# Fitting a minibinder to SprT

A tyrosine stands out in the binding site on SprT, a protein from Actinobacillus succinogenes: it lies on a target strand, where both a helix and a strand of the 67-residue starting minibinder meet it. All structures and outcomes described here come from computation, not measurement.

Target sequence: MEQQTRFRHLKMQIQRKLNACLQKSEQFFDRTFAVPTVSYEVRGIKAGVAYLQKNAIKFNRTLLLENPSEFVNQVVPHELAHLIVYQLFGRVKPHGKEWQAVMTNVFQLPAETYHQFDVKSVQGKTFAYRCGCRIHQLSVRRHNKIQRERAVYLCQYCKGRLEPVNKICP

Starting binder: MTREEAIELGREFLEDEDDDDADLELEEIEDLGDDRWRLRFVPAPDKPISYGSDDSSPLIPIFTIER

Computed backbone of the complex, before any changes:
Amino acid sequence: MEQQTRFRHLKMQIQRKLNACLQKSEQFFDRTFAVPTVSYEVRGIKAGVAYLQKNAIKFNRTLLLENPSEFVNQVVPHELAHLIVYQLFGRVKPHGKEWQAVMTNVFQLPAETYHQFDVKSVQGKTFAYRCGCRIHQLSVRRHNKIQRERAVYLCQYCKGRLEPVNKICP
Amino acid sequence: MTREEAIELGREFLEDEDDDDADLELEEIEDLGDDRWRLRFVPAPDKPISYGSDDSSPLIPIFTIER
């Protein structure tokens, strides 16, 4: 089957899921919400990006094609929830209690802030670095800035400086 | 170089990083002397919201900008 035909069918499923989630939101909150614009130009490891002021969602075509059912069921409500929260409350913490409540109470889905899709097909070469709490995989551009002493990166969680993972060489 | 020139170069560093397409805002800038500046960026309050992988690395960049 040609991927372009498969992609068209998946876009229809995205739109149907979006409309269903929107309808659930309108019923739950007893009001209308703006219908978002949708496009498919996100690249890399992000599944989608929500643009609050524009009421727009951009999706990752490659991750959609690789994970069709899971993408439709997870990513669509995740992104729409951000737009619903913005229309209800304005700017709040992106994955805070308001977003979590929409995910769990309106869409009846787990409120997970990160997706678990395999990203090997969209991820470039990476370099291993560590902080006090975890291993990070950095892009070539970030790695080069560290090596050239142009950048230091801190972990958002532990605030520790990222250092290269050193290995004992023979 | 001037403070404004250092800020512009720091923004160029951000634009160079594919994984950091999100809008970051300058949080702190420090003159280190000898035409060197330290810039710290944090996520902008109104930036687009990205849905990343568990493997993604949320980082706080600190750039050293020099001529």
């Amino acid at each position: 089957m040609e991927q372009q035909t498969r992609f068209r069918h998946l876009k229809m499923q995205i739109q149907r899921k979006l409309n269903a989630c929107l309808q659930k939101s309108e019923q739950f909150f007893d009001r209308t919400f703006a219908v978002p614009t949708v496009s498919y130009e996100v690249r890399g490891i992000k599944a989608g990006v929500a643009y609050l002021q524009k009421n727009a969602i951009k999706f990752n075509r490659t991750l959609l094609l690789e994970n069709p059912s899971e993408f439709v069921n997870q990513v669509v409500p995740h992104e729409l929830a951000h737009l619903i929260v913005y229309q209800l409350f304005g700017r709040v913490k992106p994955h805070g209690k308001e977003w979590q409540a929409v995910m769990t109470n309106v869409f009846q889905l787990p409120a997970e802030t990160y997706h678990q899709f395999d990203v090997k097909s969209v991820q470039g070469k990476t370099f291993a670095y560590r902080c006090g709490c975890r291993i990070h995989q950095l892009s070539v551009r970030r790695h080069n800035k560290i090596q050239r002493e142009r950048a230091v990166y801190l972990c958002q969680y532990c605030k520790g400086r990222l250092e290269p993972v050193n290995k004992i060489c023979p | 170089m001037t403070r404004e020139e250092a800020i512009e170069l720091g923004r160029e560093f951000l634009e160079d990083e594919d994984d950091d397409d999100a809008d970051l805002e300058l949080e702190e800038i420090e003159d280190l002397g000898d035409d060197r500046w330290r810039l710290r960026f944090v996520p902008a309050p109104d930036k687009p919201i990205s849905y990343g992988s568990d493997d993604s690395s949320p980082l706080i960049p600190i750039f050293t900008i020099e001529r």

The binder's first helix faces the target's basic Arg141, Arg142 and Lys145. Its third strand pairs with target residues Ala47, Gly48 and Ala50, a loop then passes the target's Tyr114 and His115, and its fourth strand runs beside that central tyrosine, Tyr153. Each round edits the reference, meaning the best binder so far.

## 1. p.Tyr51Phe

What happens when p.Tyr51Phe removes a hydroxyl from the binder's third strand?

Prediction: The design ranks about the same, and tyrosine stays. Phenylalanine keeps the backbone hydrogen bonds to the target's Ala47 and Gly48 and still nestles among its Val75, His78, Thr113, Tyr114 and His115. The hydroxyl appears dispensable.

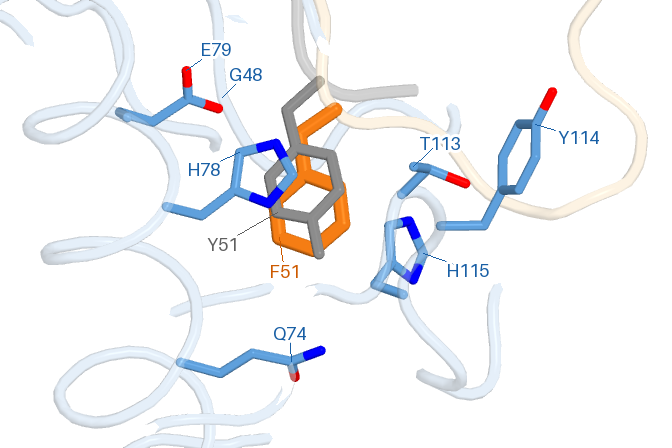
The p.Tyr51Phe edit, with the old side chain in gray, the new in orange, and target residues including His78, Tyr114 and His115 in blue. Here and below, any dashes link polar atoms that lie close in one sampled model; some don't hold up in repeat predictions, and the text doesn't count them.

## 2. p.Glu17Gln

How does p.Glu17Gln, which neutralizes an acid in the first helix, fare?

Prediction: It is expected to hurt and is dropped. Glutamate forms salt bridges with the target's Arg142 and Lys145 and a hydrogen bond with its Tyr153, whereas glutamine only rests against Lys145. Since the two side chains are similar in size, the lost charge is the likely cause.

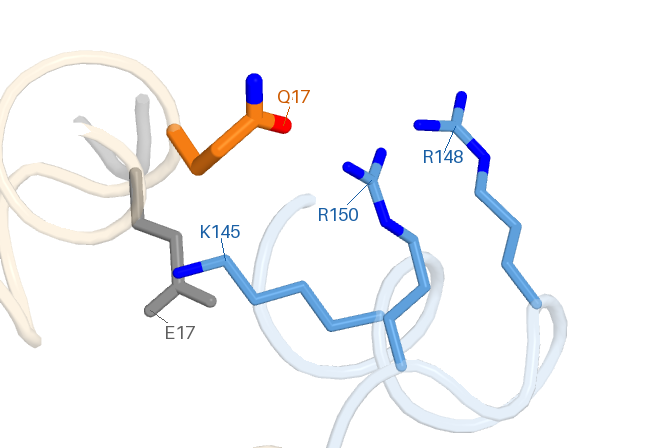
The p.Glu17Gln edit with target Lys145, Arg148 and Arg150, the old binder overlaid on the new pose.

## 3. p.Phe63Val

What follows when p.Phe63Val shrinks a side chain on the fourth strand?

Prediction: The ranking hardly moves, so the reference stands. Phenylalanine lies against the target's Ala151 and Tyr153, while valine only grazes its Arg150 and Ala151. The binder's Phe13 picks up contact with target Ala151, which may compensate.

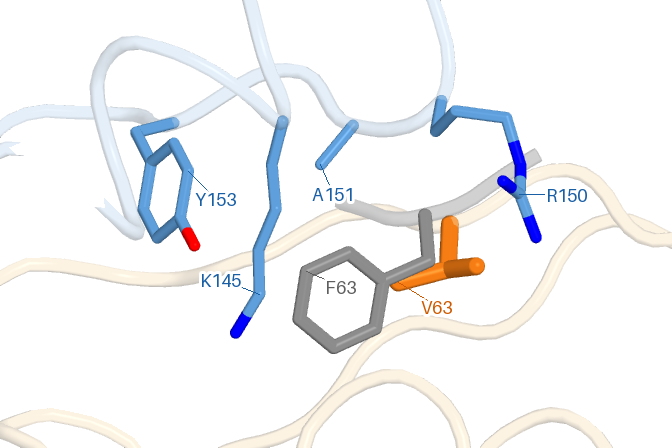
The p.Phe63Val edit beside target Arg150, Ala151 and Tyr153.

## 4. p.Ser53Phe

What does p.Ser53Phe do in the loop after the third strand?

Prediction: The variant is about level by the score and is not kept. Serine skims the target's Ile45, Tyr114, His115, Phe117 and Val119. Phenylalanine settles against Ile45, but that nonpolar contact brings no evident net gain.

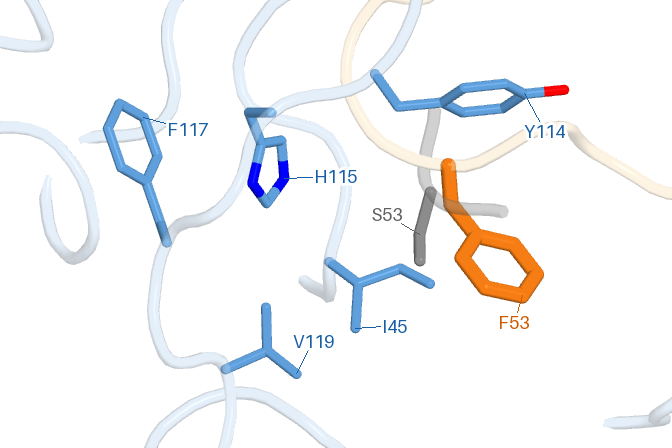
The p.Ser53Phe edit among target Ile45, His115 and Phe117.

## 5. p.Pro58Arg

How does the complex respond to p.Pro58Arg, just before the fourth strand?

Prediction: Its predicted stability is essentially unchanged, and proline remains. Arginine preserves proline's contact with the target's Gln156, adds a backbone hydrogen bond to it, and hydrogen-bonds to target Tyr114. Meanwhile binder Leu59 loses contact with target Leu138, so gains and losses may cancel.

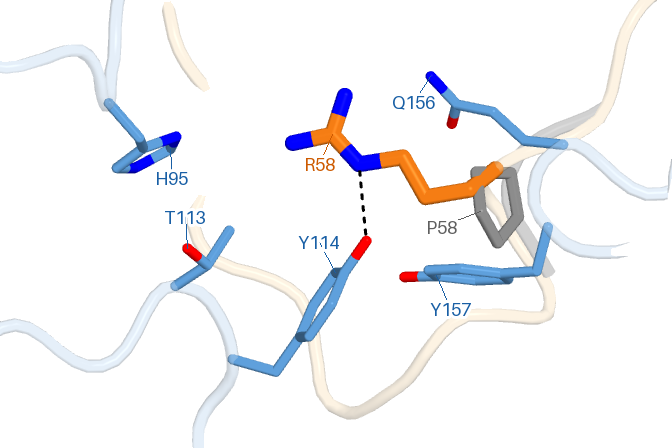
The p.Pro58Arg edit with target Tyr114, Gln156 and Tyr157.

## 6. p.Ser53Asp

What comes of placing an acid in the loop with p.Ser53Asp?

Prediction: Neither help nor harm is expected, and serine stays. Aspartate replaces serine's glancing contacts with a salt bridge to the target's Lys46. However, binder Ser50 loses its hydrogen bond to that lysine and binder Gly52 its backbone bond to target His115, suggesting an even trade.

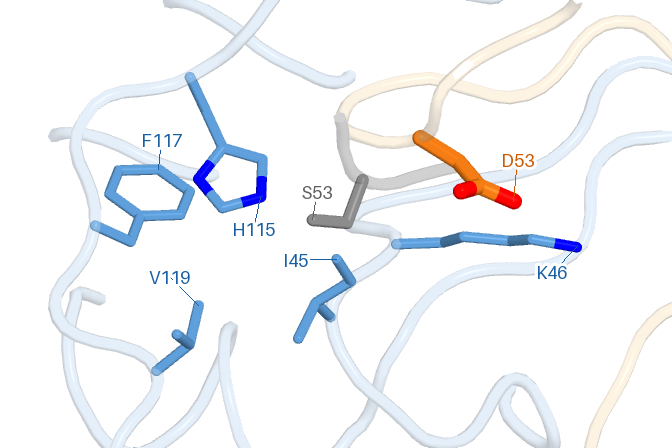
The p.Ser53Asp edit near target Ile45, Lys46 and His115.

## 7. p.Asp16Tyr

Where does p.Asp16Tyr, in the first helix, leave the design?

Prediction: It is inferior by the score, so aspartate is retained. Aspartate forms salt bridges with the target's Arg141 and Lys145; tyrosine instead hydrogen-bonds to the target's Tyr51 and Lys58, and binder Phe13 leaves Lys145. Those bridges also vanish in round 1 without penalty, so the cost may lie in a bulky, neutral residue shifting how the helix sits.

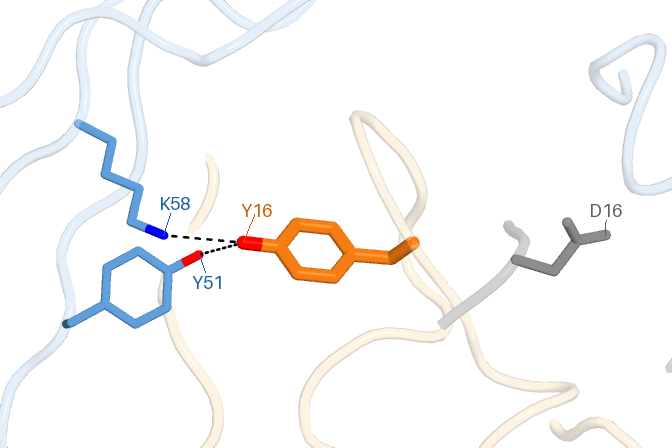
The p.Asp16Tyr edit with target Tyr51 and Lys58, the old binder overlaid on the new pose.

## 8. p.Gly52His

What is the effect of adding a side chain right after the third strand with p.Gly52His?

Prediction: The design ranks alongside the reference and is set aside. Histidine keeps glycine's backbone hydrogen bond to the target's His115 and leans on its Lys46, while binder Ser50 loses its hydrogen bond to that lysine. There seems to be room for a side chain here.

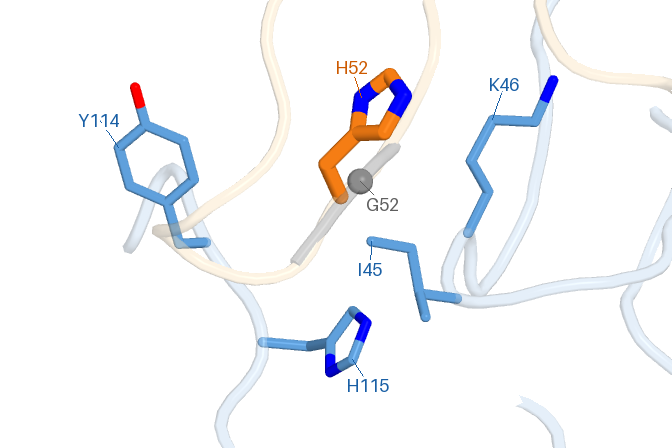
The p.Gly52His edit with target Lys46 and His115.

## 9. p.Ser53Leu

How does an aliphatic loop residue, introduced by p.Ser53Leu, compare?

Prediction: The result is a near tie, leaving the reference as it is. Leucine sits against the target's Ile45, His115 and Val119, which serine only brushes. As with phenylalanine, covering more of this surface seems insufficient by itself.

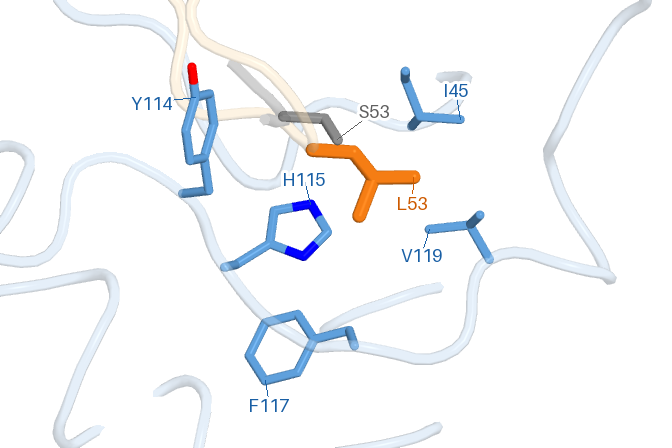
The p.Ser53Leu edit among target Ile45, His115 and Val119.

## 10. p.Asp19Glu

What happens when p.Asp19Glu lengthens an acid in the loop after the first helix?

Prediction: The design ranks slightly better and becomes the reference. Aspartate has only marginal contact with the target's Lys46, and glutamate finds no lasting partner. Binder Ile60 gains contact with target Gln156, but the local contacts do not explain this small gain.

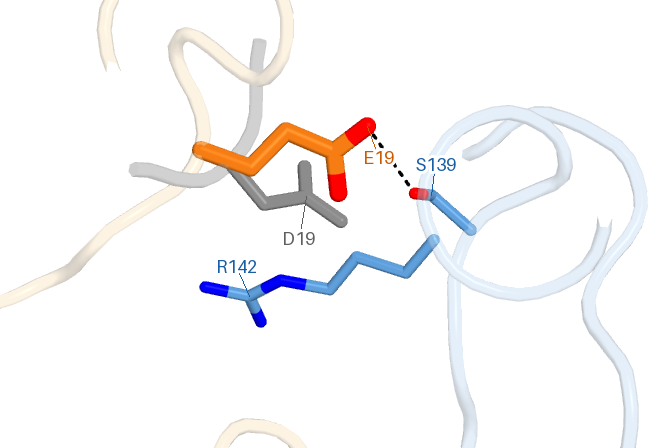
The p.Asp19Glu edit with target Ser139 and Arg142.

## 11. p.Ser53Pro

How does p.Ser53Pro affect the design, in the loop after the third strand?

Prediction: It is predicted to stabilize the complex and is carried forward. In the current reference, serine has a backbone hydrogen bond to the target's His115; proline instead fits against its Ile45 and His115. Leucine reaches these residues too without benefit, and phenylalanine and aspartate are also neutral, so proline's restriction of the backbone probably matters more than its contacts.

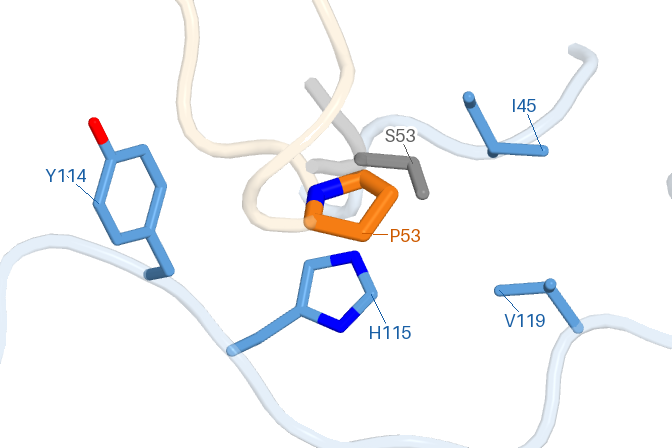
The p.Ser53Pro edit beside target Ile45, Tyr114 and His115.

## 12. p.Gly52Glu

What does p.Gly52Glu do next to that proline?

Prediction: The variant is superior by the score and takes over as the reference. Glutamate retains the backbone bond to the target's His115 and adds contact with its Lys46, while binder Tyr51 regains target Ala47. Histidine makes the same local contacts to no advantage, so negative charge near the lysine may help, although no salt bridge is modelled. The binder's Pro53, absent in round 8, could also contribute.

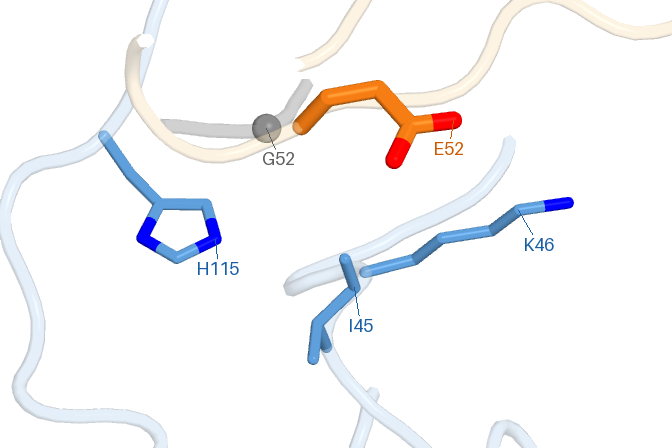
The p.Gly52Glu edit with target Ile45, Lys46 and His115.

## 13. p.Ile62His

How does the fourth strand take p.Ile62His?

Prediction: The design ranks far worse, and isoleucine stays. The backbone bond to the target's Val152 survives, but the side chain gives up target Leu154 for Val152. Binder Asp16 also loses its salt bridges. A polar ring is probably a poor substitute for the nonpolar fit between isoleucine and leucine.

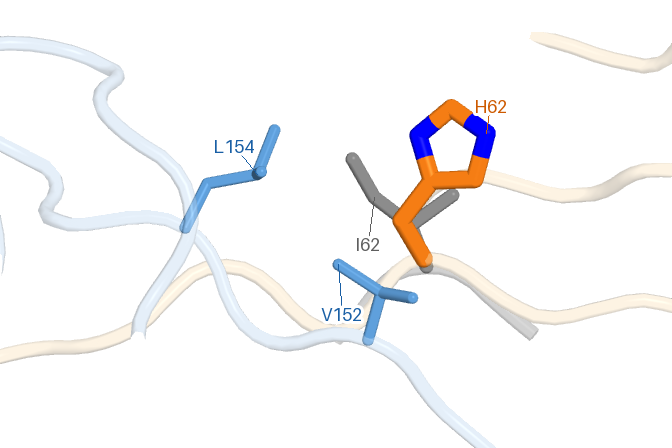
The p.Ile62His edit with target Val152 and Leu154.

## 14. p.Leu59Asn

What follows from p.Leu59Asn at the start of the same strand?

Prediction: It is predicted to destabilize the complex greatly and is discarded. Leucine tucks among the target's His136, Tyr153 and Leu162, of which asparagine keeps only Tyr153. Binder Phe13 also loses its hold on target Lys145 and Arg150. An amide is costly to bury without hydrogen-bond partners, which may be why this site favors leucine.

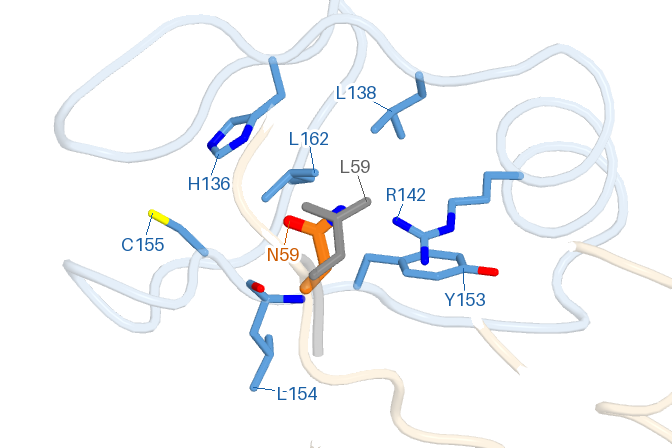
The p.Leu59Asn edit among target His136, Leu138, Tyr153 and Leu162.

## 15. p.Ile60Val

Where does trimming the next strand residue with p.Ile60Val place the design?

Prediction: It ranks about equally, and the reference is unchanged. Valine keeps both the backbone bond and the packing with the target's Leu154, though it no longer reaches target Gln156. Both side chains are branched, nonpolar and suited to strands, which plausibly explains the tolerance.

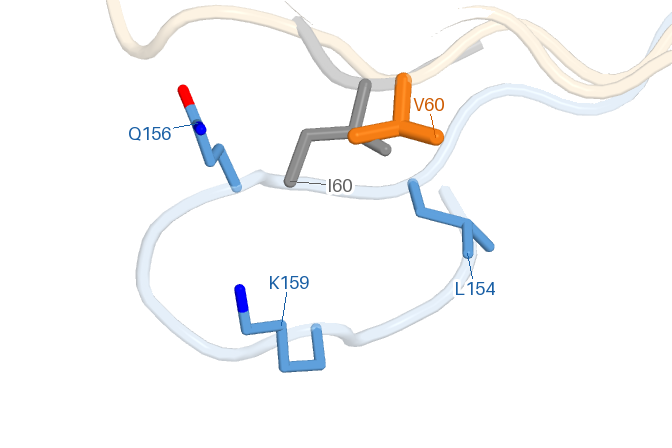
The p.Ile60Val edit near target Leu154, Gln156 and Lys159.

## 16. p.Pro61Tyr

What does an aromatic ring in the fourth strand, from p.Pro61Tyr, bring?

Prediction: No appreciable change is expected, so proline is kept. Both residues lie against the target's Tyr153, and tyrosine adds a hydrogen bond to its Arg142. Binder Glu17 stops packing against those same residues, perhaps offsetting the new bond.

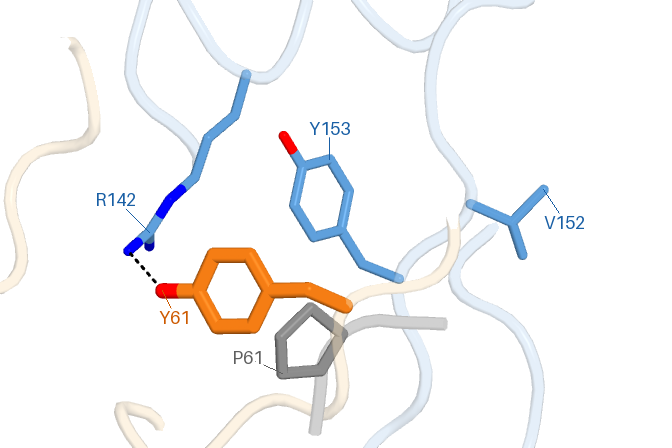
The p.Pro61Tyr edit with target Arg142, Val152 and Tyr153.

## 17. p.Ser56Gly

How does p.Ser56Gly fare in the loop between the third and fourth strands?

Prediction: The edit is expected to hurt and is not adopted. Serine scarcely reaches the target's Arg134, and glycine only brushes its Arg134 and Tyr114. Such faint contacts explain little; glycine may instead make the loop more flexible and costlier to order.

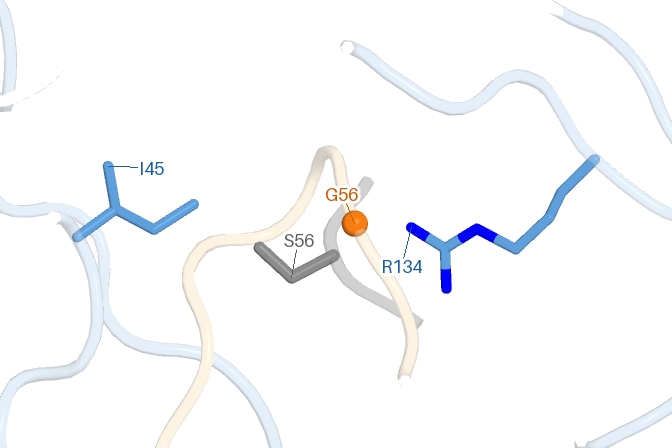
The p.Ser56Gly edit with target Ile45 and Arg134.

## 18. p.Asp54Pro

What is the result of p.Asp54Pro in that same loop?

Prediction: The design ranks better and becomes the reference. Aspartate at this stage only grazes the target's Tyr114, whereas proline rests against both its Tyr114 and Gln116. Consecutive prolines may hold the loop in a suitable shape, though rigidity and packing cannot be separated here.

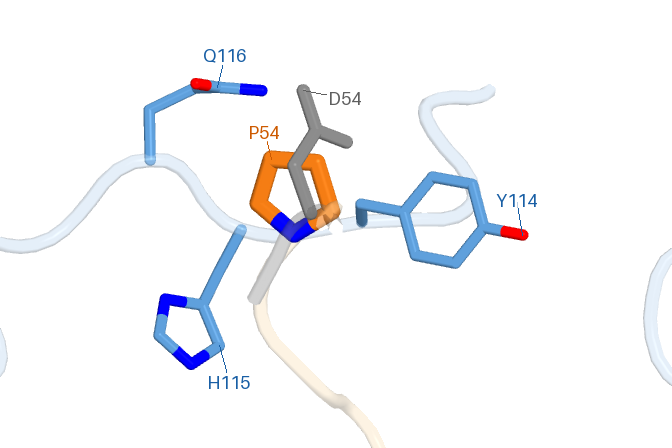
The p.Asp54Pro edit beside target Tyr114, His115 and Gln116.

## 19. p.Pro48Tyr

What happens with p.Pro48Tyr, just before the third strand?

Prediction: The variant is inferior by the score, and proline stays. Proline touches the target's Val49 and Tyr51, while the new tyrosine keeps only the latter. Binder Asp18 and Glu19 also lose salt bridges to target Arg43 and Arg142, respectively. The compact proline may fit better and help position the strand that follows.

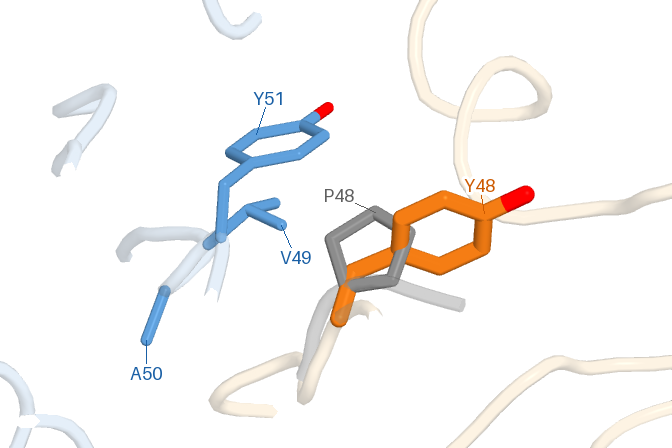
The p.Pro48Tyr edit with target Val49, Ala50 and Tyr51.

## The resulting design

The best design is the one from round 18, carrying p.Asp19Glu/p.Gly52Glu/p.Ser53Pro/p.Asp54Pro. It ranks far better than the start, and its interface is predicted with confidence.

Final binder: MTREEAIELGREFLEDEDEDDADLELEEIEDLGDDRWRLRFVPAPDKPISYEPPDSSPLIPIFTIER

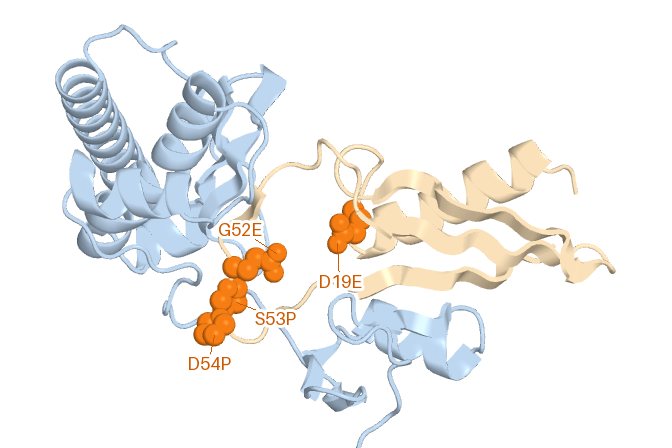
The whole final complex, with the target in pale blue, the binder in pale orange and the side chains that differ from the start as orange spheres.

## What SprT wants from a binder

The predictions favor binder strands that pair with the target's backbone and support that pairing with nonpolar side chains. The clearest cases are binder Leu59, against target His136, Tyr153 and Leu162, and binder Ile62, against target Leu154. Binder positions 60, 61 and 63 tolerate the substitutions tried. On the third strand, binder position 51 accepts either tyrosine or phenylalanine beside target His78.

They also favor acids at binder positions 16 and 17, facing target Arg141, Arg142 and Lys145, and glutamate at position 52 near target Lys46. Glutamate at binder position 19 has a slight edge over aspartate. In the binder's loops, proline is favored at positions 48, 53 and 54, probably for its shape as well as its contacts.

The predictions argue against polar replacements at binder positions 59 and 62, removing the acids at 16 and 17, glycine at 56 and tyrosine at 48. An added contact often leaves the ranking unchanged, so each is best weighed against what the rest of the interface gives up.